The target was a glutaredoxin domain-containing protein from Bacillota: MKVVMYGTKACPDCVEAEEILKEKGIQYLYMEFSDNIGYLKRFLTLRDTNLIFDEVKENHWVGVPCFQFQDGSLSLDIDEVVKRADEEA

The starting antibody Fv, numbered sequentially along each chain: VH: EVQLVQSGAEVKKPGESLKISCKGSGYTSKYPFVGWVRQMPGKGLEWMGMIFVLQGITYYSEKFKVQVTISADKSISTAYLQWSSLKASDTAMYYCARLDLGPDVDRLYWGQGTLVTVSS VL: DIVMTQTPLSLSVTPGQPASISCRSSQSLEDDDGDNLLHWYLQKPGQSPQLLIYEASNRESGVPDRFSGSGSGTDFTLKISRVEAEDVGVYYCMQAFTVIFTFGQGTKVEIK

In silico complex, binder last:
Amino acid sequence: MKVVMYGTKACPDCVEAEEILKEKGIQYLYMEFSDNIGYLKRFLTLRDTNLIFDEVKENHWVGVPCFQFQDGSLSLDIDEVVKRADEEA
Amino acid sequence: EVQLVQSGAEVKKPGESLKISCKGSGYTSKYPFVGWVRQMPGKGLEWMGMIFVLQGITYYSEKFKVQVTISADKSISTAYLQWSSLKASDTAMYYCARLDLGPDVDRLYWGQGTLVTVSS
Amino acid sequence: DIVMTQTPLSLSVTPGQPASISCRSSQSLEDDDGDNLLHWYLQKPGQSPQLLIYEASNRESGVPDRFSGSGSGTDFTLKISRVEAEDVGVYYCMQAFTVIFTFGQGTKVEIK
Repeated sequence: MKVVMYGTKACPDCVEAEEILKEKGIQYLYMEFSDNIGYLKRFLTLRDTNLIFDEVKENHWVGVPCFQFQDGSLSLDIDEVVKRADEEA
Repeated sequence: EVQLVQSGAEVKKPGESLKISCKGSGYTSKYPFVGWVRQMPGKGLEWMGMIFVLQGITYYSEKFKVQVTISADKSISTAYLQWSSLKASDTAMYYCARLDLGPDVDRLYWGQGTLVTVSS
Repeated sequence: DIVMTQTPLSLSVTPGQPASISCRSSQSLEDDDGDNLLHWYLQKPGQSPQLLIYEASNRESGVPDRFSGSGSGTDFTLKISRVEAEDVGVYYCMQAFTVIFTFGQGTKVEIK
């Protein structure tokens, strides 16, 4: 399984999530905002166009880490990513 | 129209703390970022870092990340630059700059500057 | 941090003559859409910096057409076809490719 992770090293939850992905041997592409402002722009577009972020906005959260699966579906929950990886293995 | 108004000039002594402000009017962008730029007397522009105002994430230039604190109060559209203990080498002009991330153009809008003088 | 290098650092120009300023980055500034996230600013004496050229080659509204930008990747150039007295100041290139922006050292343009 290959997943895209949107996030930033300035966010502790993103640091932790990356460590979990590495520990579980899950292949990922990290769209880290500080490396390329275009990754931040892509994330903000997802944040503006997906209902998964409605609760995030109400709670004044950024919405990172954000994971995108190969089918285009999104998750904000690292445990869901691990679960899907186990099921596909 | 985006307007950035910075707090007034400061004259301080070494060891004192300081917090300067940058108030934006009309945060019309969904995702305002506010950066800080130092210009030492007779020197060039140095990017210090910026804050993603609505979400509170801060990005620091490596040179400045332990020297200053960048913060914001989104309820009053204001960003801050803060020192816990000023040094004479902190004497400089400090600009705030607002970044609007756009589909075509990323633009910086500049404040008028805050002169900080640190001397014995 | 991306290092931005400007040359020359100082330029003394006879009015009406051309000027050229070079800016080089330590990595490519070209994004996935092919845009070069390199901007040119002018800081006139006693003023805040003002945008001249965005994304390497696009003139900001109100900027005279004697200013032009070119280049891509790591090498960029600002040209002034005929320097006028109002063009005096310090010119900076700035990269906005990462969220940690960086400026070149600046090029001071004077009239001789």

All structures and binding outcomes here were computed rather than measured.

With heavy-chain L101W installed, the antibody was predicted to be an inferior binder. Leu101, in CDR-H3, had rested against target Ile37, Leu40 and Lys41. The tryptophan variant could not be placed reliably, perhaps because the indole was too bulky for that site.

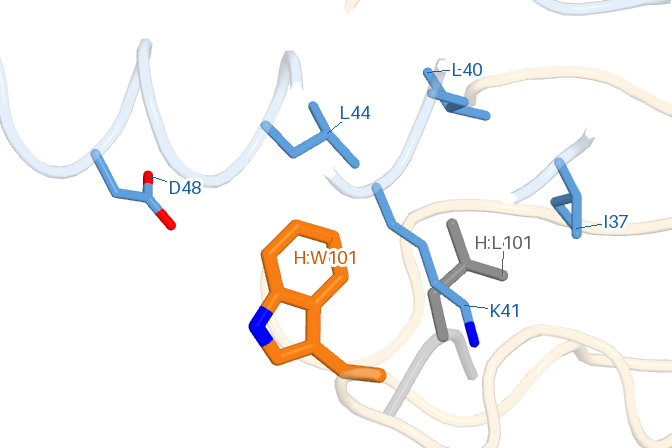
Heavy-chain L101W laid onto the earlier pose, with the old side chain gray, the new one orange, and target residues including Ile37, Leu40 and Lys41 blue. Only one of the repeated predictions is pictured each time, with dashes for its possible hydrogen bonds; some don't hold up in repeat predictions, and the text doesn't count them.

Carrying heavy-chain G102T, the antibody roughly matched the working design in predicted affinity. This CDR-H3 glycine had only grazed target Lys41. Threonine made a backbone hydrogen bond to it, without evident benefit, so glycine stayed.

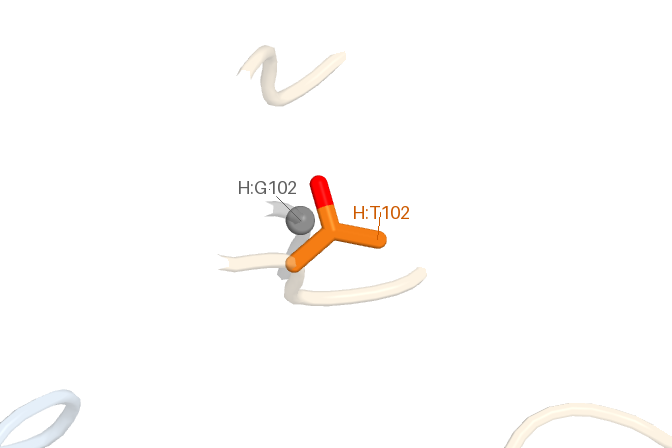
Heavy-chain G102T, with no target residue near enough to draw.

Heavy-chain G102E seemed to leave modelled affinity intact. An acid might have paired with target Lys41, but glutamate made only the same backbone hydrogen bond, suggesting that its charge went unused.

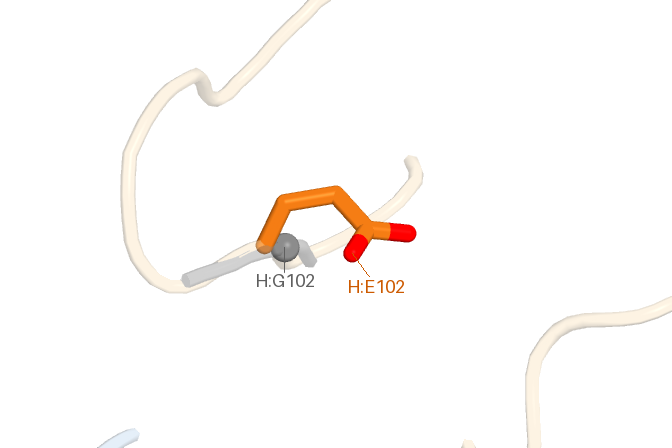
Heavy-chain G102E, with no target residue in drawing range.

Heavy-chain Y59S was predicted to be affinity-lowering. Tyr59, in CDR-H2, had hydrogen-bonded to target Thr8 and packed against Ser34, and the variant had no dependable pose. Serine kept a hydroxyl but probably lacked the reach to do either job.

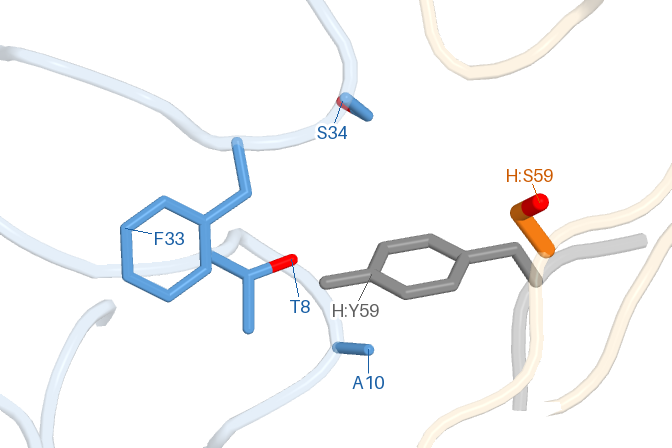
Heavy-chain Y59S beside target Thr8, Ala10, Phe33 and Ser34.

With light-chain V99Q, the antibody was expected to be a far poorer binder. Val99, in CDR-L3, had sat against target Ser34 and Ile37. No convincing complex emerged with glutamine, plausibly because burying an amide beside Ile37 was costly.

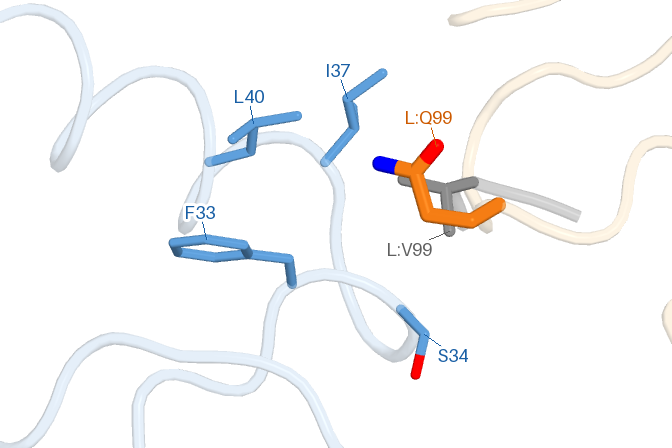
Light-chain V99Q beside target Phe33, Ser34, Ile37 and Leu40.

Carrying heavy-chain L99V+L101R, the antibody formed a much weaker predicted interaction than the working design. In CDR-H3, Leu99 had just brushed target Ile37, while Leu101 had covered Ile37, Leu40 and Lys41. The variant's binding mode was uncertain. Arginine may have been unwelcome beside hydrophobic residues and a lysine, but the two mutations were not separated.

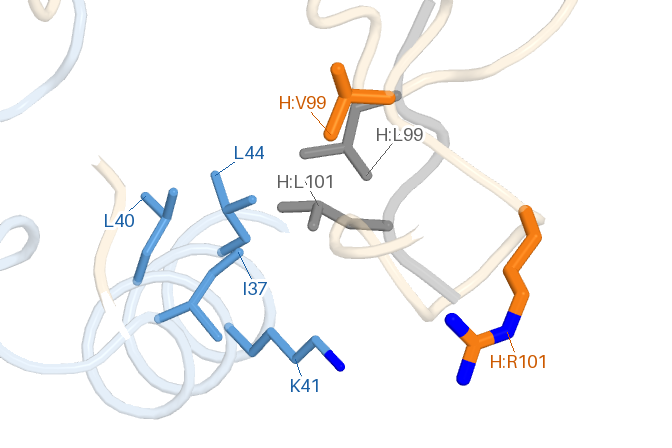
Heavy-chain L99V+L101R laid onto the earlier pose, with target Ile37, Leu40, Lys41 and Leu44.

Heavy-chain I57L appeared to enhance computed affinity. Ile57, in CDR-H2, had packed against target Val62 alone, whereas leucine also reached Thr8 and Ala10. Moving the branch one carbon outward apparently fitted these target loops better in this setting. This variant replaced the starting antibody as the working design.

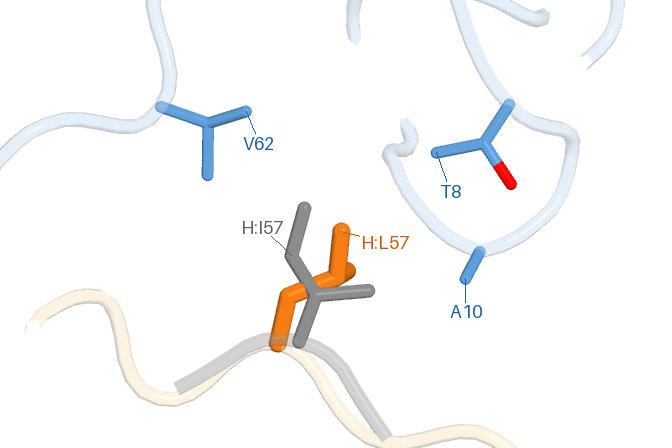
Heavy-chain I57L with target Thr8, Ala10 and Val62.

Heavy-chain Q55N + light-chain T98S came out as affinity-lowering in the prediction. In CDR-H2, Gln55 had lain against target Trp61 and Val62, and the shorter asparagine kept only Val62. In CDR-L3, Thr98 had skimmed target Ser34, Asp35 and Ile37, and serine skimmed only Ser34. Both mutations trimmed the contact surface, so either could have been responsible.

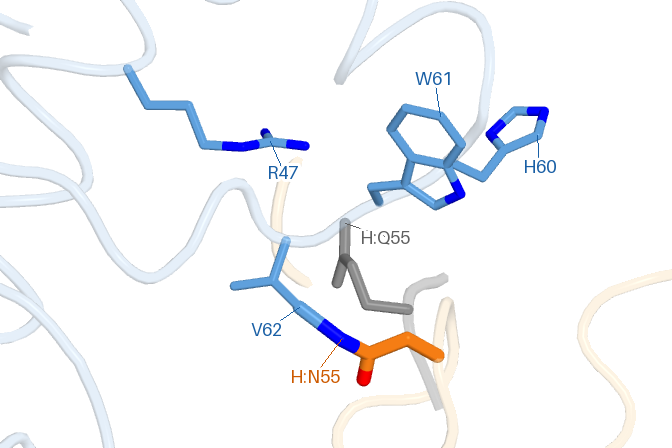
Heavy-chain Q55N with target Arg47, His60, Trp61 and Val62.

With heavy-chain G102N in place, the antibody was predicted to be an equivalent binder. Like glycine, asparagine hardly met target Lys41. Given the similar results for threonine and glutamate, the side chain here seemed to matter little.

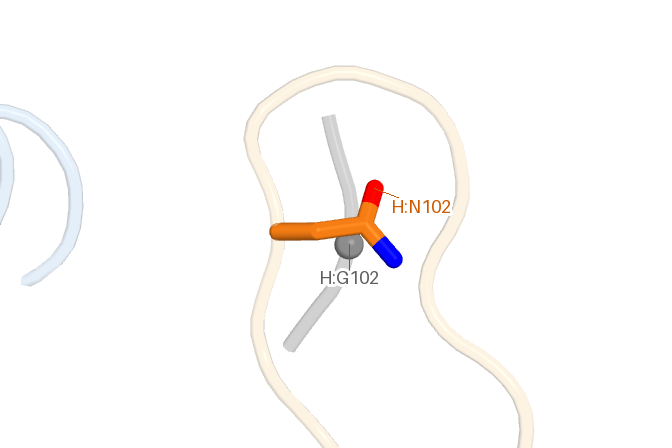
Heavy-chain G102N, with no target residue close enough to show.

Carrying light-chain D32I+T98Y, the antibody was modelled as binding far more weakly than the working design. Asp32, in CDR-L1, had formed a salt bridge with target Arg42, which isoleucine could not replace. Tyrosine also put a large ring where Thr98 had lightly touched the target. Without a trustworthy pose, lost charge pairing and crowding both remained possible causes.

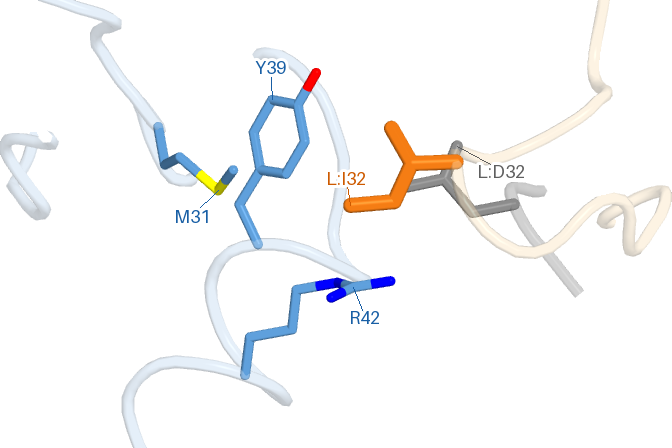
Light-chain D32I with target Met31, Tyr39 and Arg42.

Heavy-chain F33Y + light-chain F97T seemed to diminish predicted affinity. In CDR-H1, tyrosine preserved the contact of Phe33 with target Leu40. In CDR-L3, threonine kept the main-chain hydrogen bond to target Ile37 but lost the packing of Phe97 against Asn36. Light-chain Asp32 meanwhile gained a contact with target Tyr39. The missing ring may have been the cost, although a new hydroxyl near Leu40 could also have contributed.

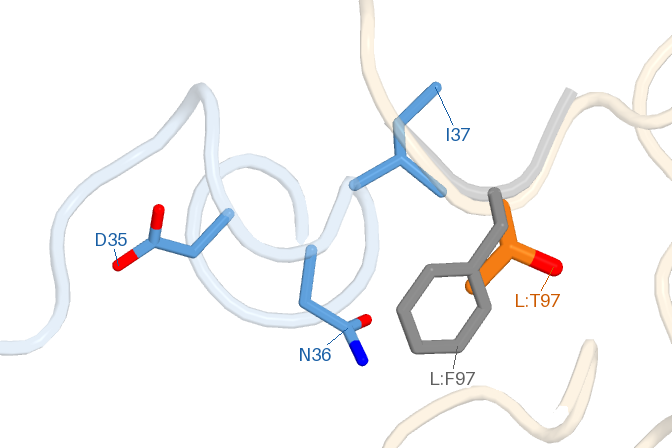
Light-chain F97T with target Asp35, Asn36 and Ile37.

Heavy-chain Q55F was computed to be affinity-enhancing. Phenylalanine retained the glutamine's contacts with target Trp61 and Val62 and added Arg47, and its flat ring probably suited both the nonpolar residues and the arginine. Elsewhere, heavy-chain Gly102 gained a backbone hydrogen bond to target Lys41 and light-chain Val99 gained packing against Ile37, while heavy-chain Leu101 lost Leu40. Phe55 joined Leu57 in the working design.

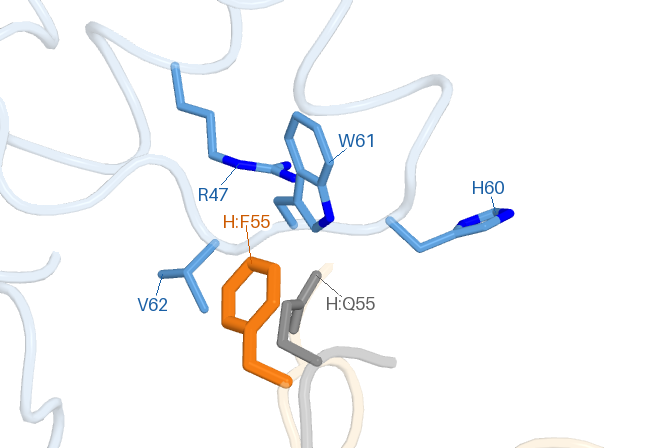
Heavy-chain Q55F with target Arg47, His60, Trp61 and Val62.

With heavy-chain F52L installed, the antibody was expected to bind about equally well. Phe52, in CDR-H2, had leaned on target Leu44. Leucine found no stable partner, and heavy-chain Phe55 lost target Trp61. The contacts did not explain why these losses were tolerated, and Phe52 was retained.

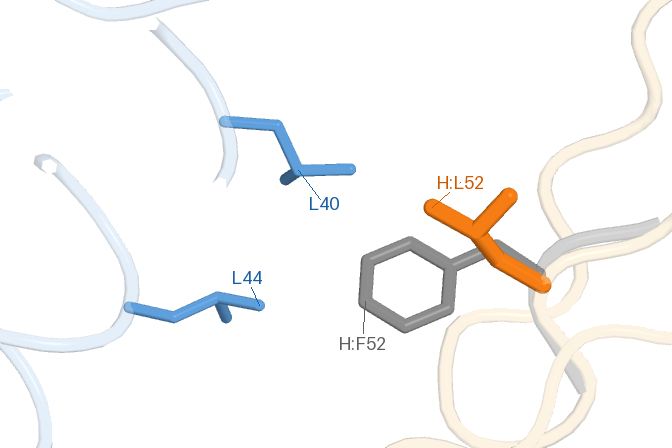
Heavy-chain F52L with target Leu40 and Leu44.

Carrying heavy-chain L101Y, the antibody made a weaker predicted interaction than the working design. Leu101 by then packed only against target Ile37, and tyrosine added Lys41. However, heavy-chain Gly102 lost its hydrogen bond to Lys41, and light-chain Val99 came away from Ile37. As suspected with tryptophan, a large ring here may have disturbed the surrounding fit.

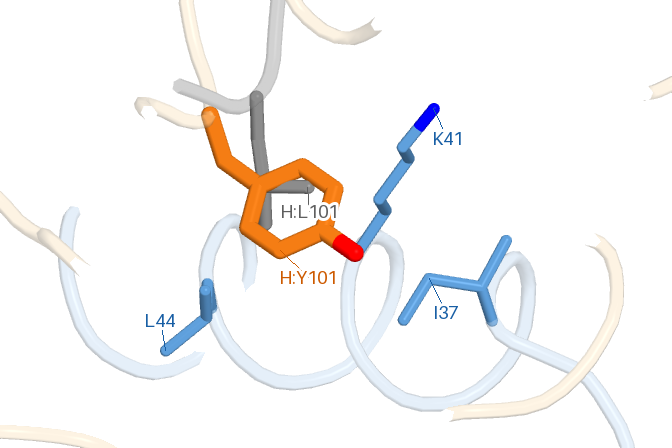
Heavy-chain L101Y with target Ile37, Lys41 and Leu44.

Light-chain T98Q appeared to leave computed affinity about unchanged. Glutamine kept the threonine's packing against target Asp35 and added a hydrogen bond to its backbone. Light-chain Val99 gained a main-chain hydrogen bond with target Ser34 but lost Ile37. The gains and loss may have cancelled, and Thr98 stayed.

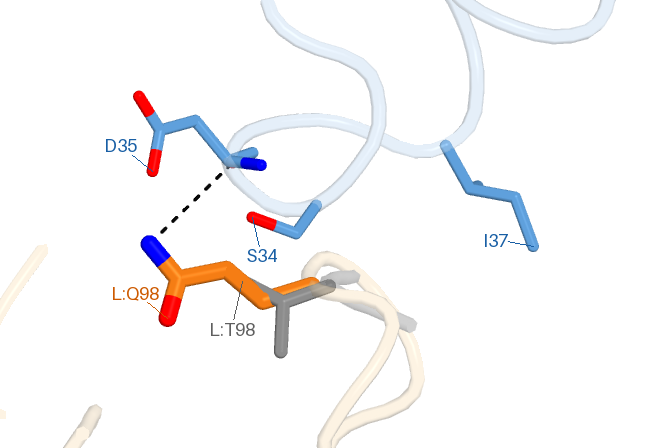
Light-chain T98Q with target Ser34, Asp35 and Ile37.

Heavy-chain Y31L was predicted to be affinity-lowering. Tyr31, in CDR-H1, had packed against target Leu44 and Asp48 and hydrogen-bonded to Arg47 and Asp48. Leucine made only glancing contact with Leu44 and Arg47. This partly charged stretch of helix apparently favored a ring with a polar tip.

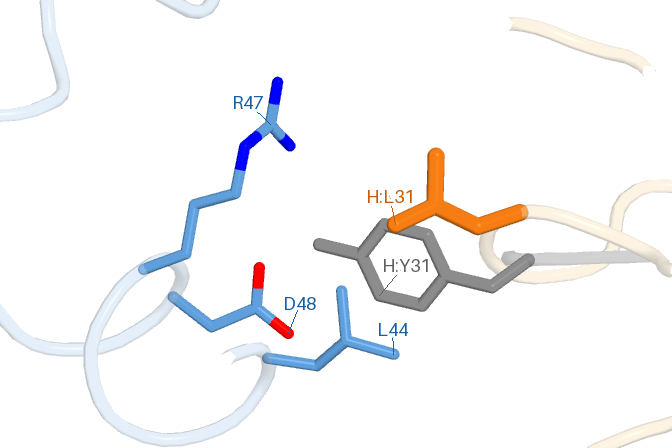
Heavy-chain Y31L with target Leu44, Arg47 and Asp48.

With heavy-chain L57I + light-chain V99L, the antibody was predicted to be a superior binder. Restoring heavy-chain Ile57 exchanged packing against target Ala10 and Val62 for faint contacts with those residues and Thr8. Light-chain Leu99 kept the valine's contacts with target Ser34 and Ile37, extended to Phe33 and Leu40, and made a main-chain hydrogen bond with Ser34. Fuller coverage of that hydrophobic patch was a plausible explanation, although V99L was never tested alone. Both mutations were kept.

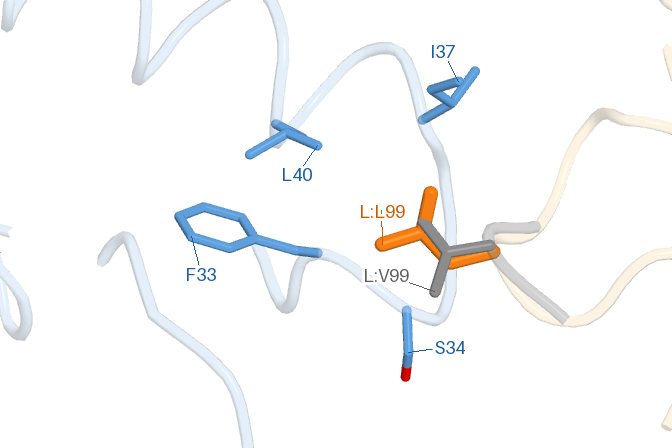
Light-chain V99L with target Phe33, Ser34, Ile37 and Leu40.

That variant was the best overall. It differed from the start only by heavy-chain Q55F + light-chain V99L, yet was predicted to bind far better, through a confidently modelled interface.

Its sequence was: VH: EVQLVQSGAEVKKPGESLKISCKGSGYTSKYPFVGWVRQMPGKGLEWMGMIFVLFGITYYSEKFKVQVTISADKSISTAYLQWSSLKASDTAMYYCARLDLGPDVDRLYWGQGTLVTVSS VL: DIVMTQTPLSLSVTPGQPASISCRSSQSLEDDDGDNLLHWYLQKPGQSPQLLIYEASNRESGVPDRFSGSGSGTDFTLKISRVEAEDVGVYYCMQAFTLIFTFGQGTKVEIK

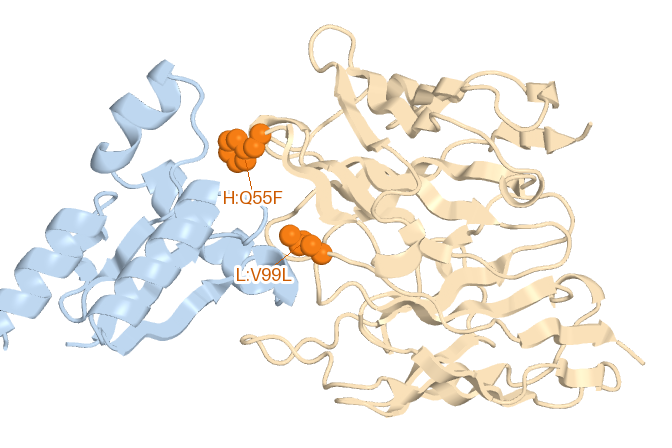
The final complex, with the target pale blue, the antibody pale orange, and heavy-chain Phe55 and light-chain Leu99 as orange spheres.

Overall, the predictions favored hydrophobic cover for target Phe33, Ile37, Leu40 and Leu44, supplied by light-chain Leu99 and heavy-chain Phe33 and Phe52, though the last could be replaced by leucine. They also favored an aromatic ring at heavy-chain 55, against target Arg47 and Val62. Around this core, heavy-chain Tyr31 and Tyr59 combined packing with hydrogen bonds, and light-chain Phe97 lay against target Asp35's neighbor Asn36. Salt bridges joined heavy-chain Lys30 to target Asp48, heavy-chain Asp106 to Lys41, and light-chain Asp32 to Arg42, although none was tested in isolation.

The models argued against large rings at heavy-chain 101, glutamine at light-chain 99, and smaller replacements for either tyrosine. Paired mutations gave less direct warnings against arginine at heavy-chain 101 and against removing light-chain Asp32 or Phe97. Added hydrogen bonds at heavy-chain 102 or light-chain 98 brought no clear benefit on their own. The predicted gains came with nonpolar side chains that reached more of the target while leaving its polar partnerships in place.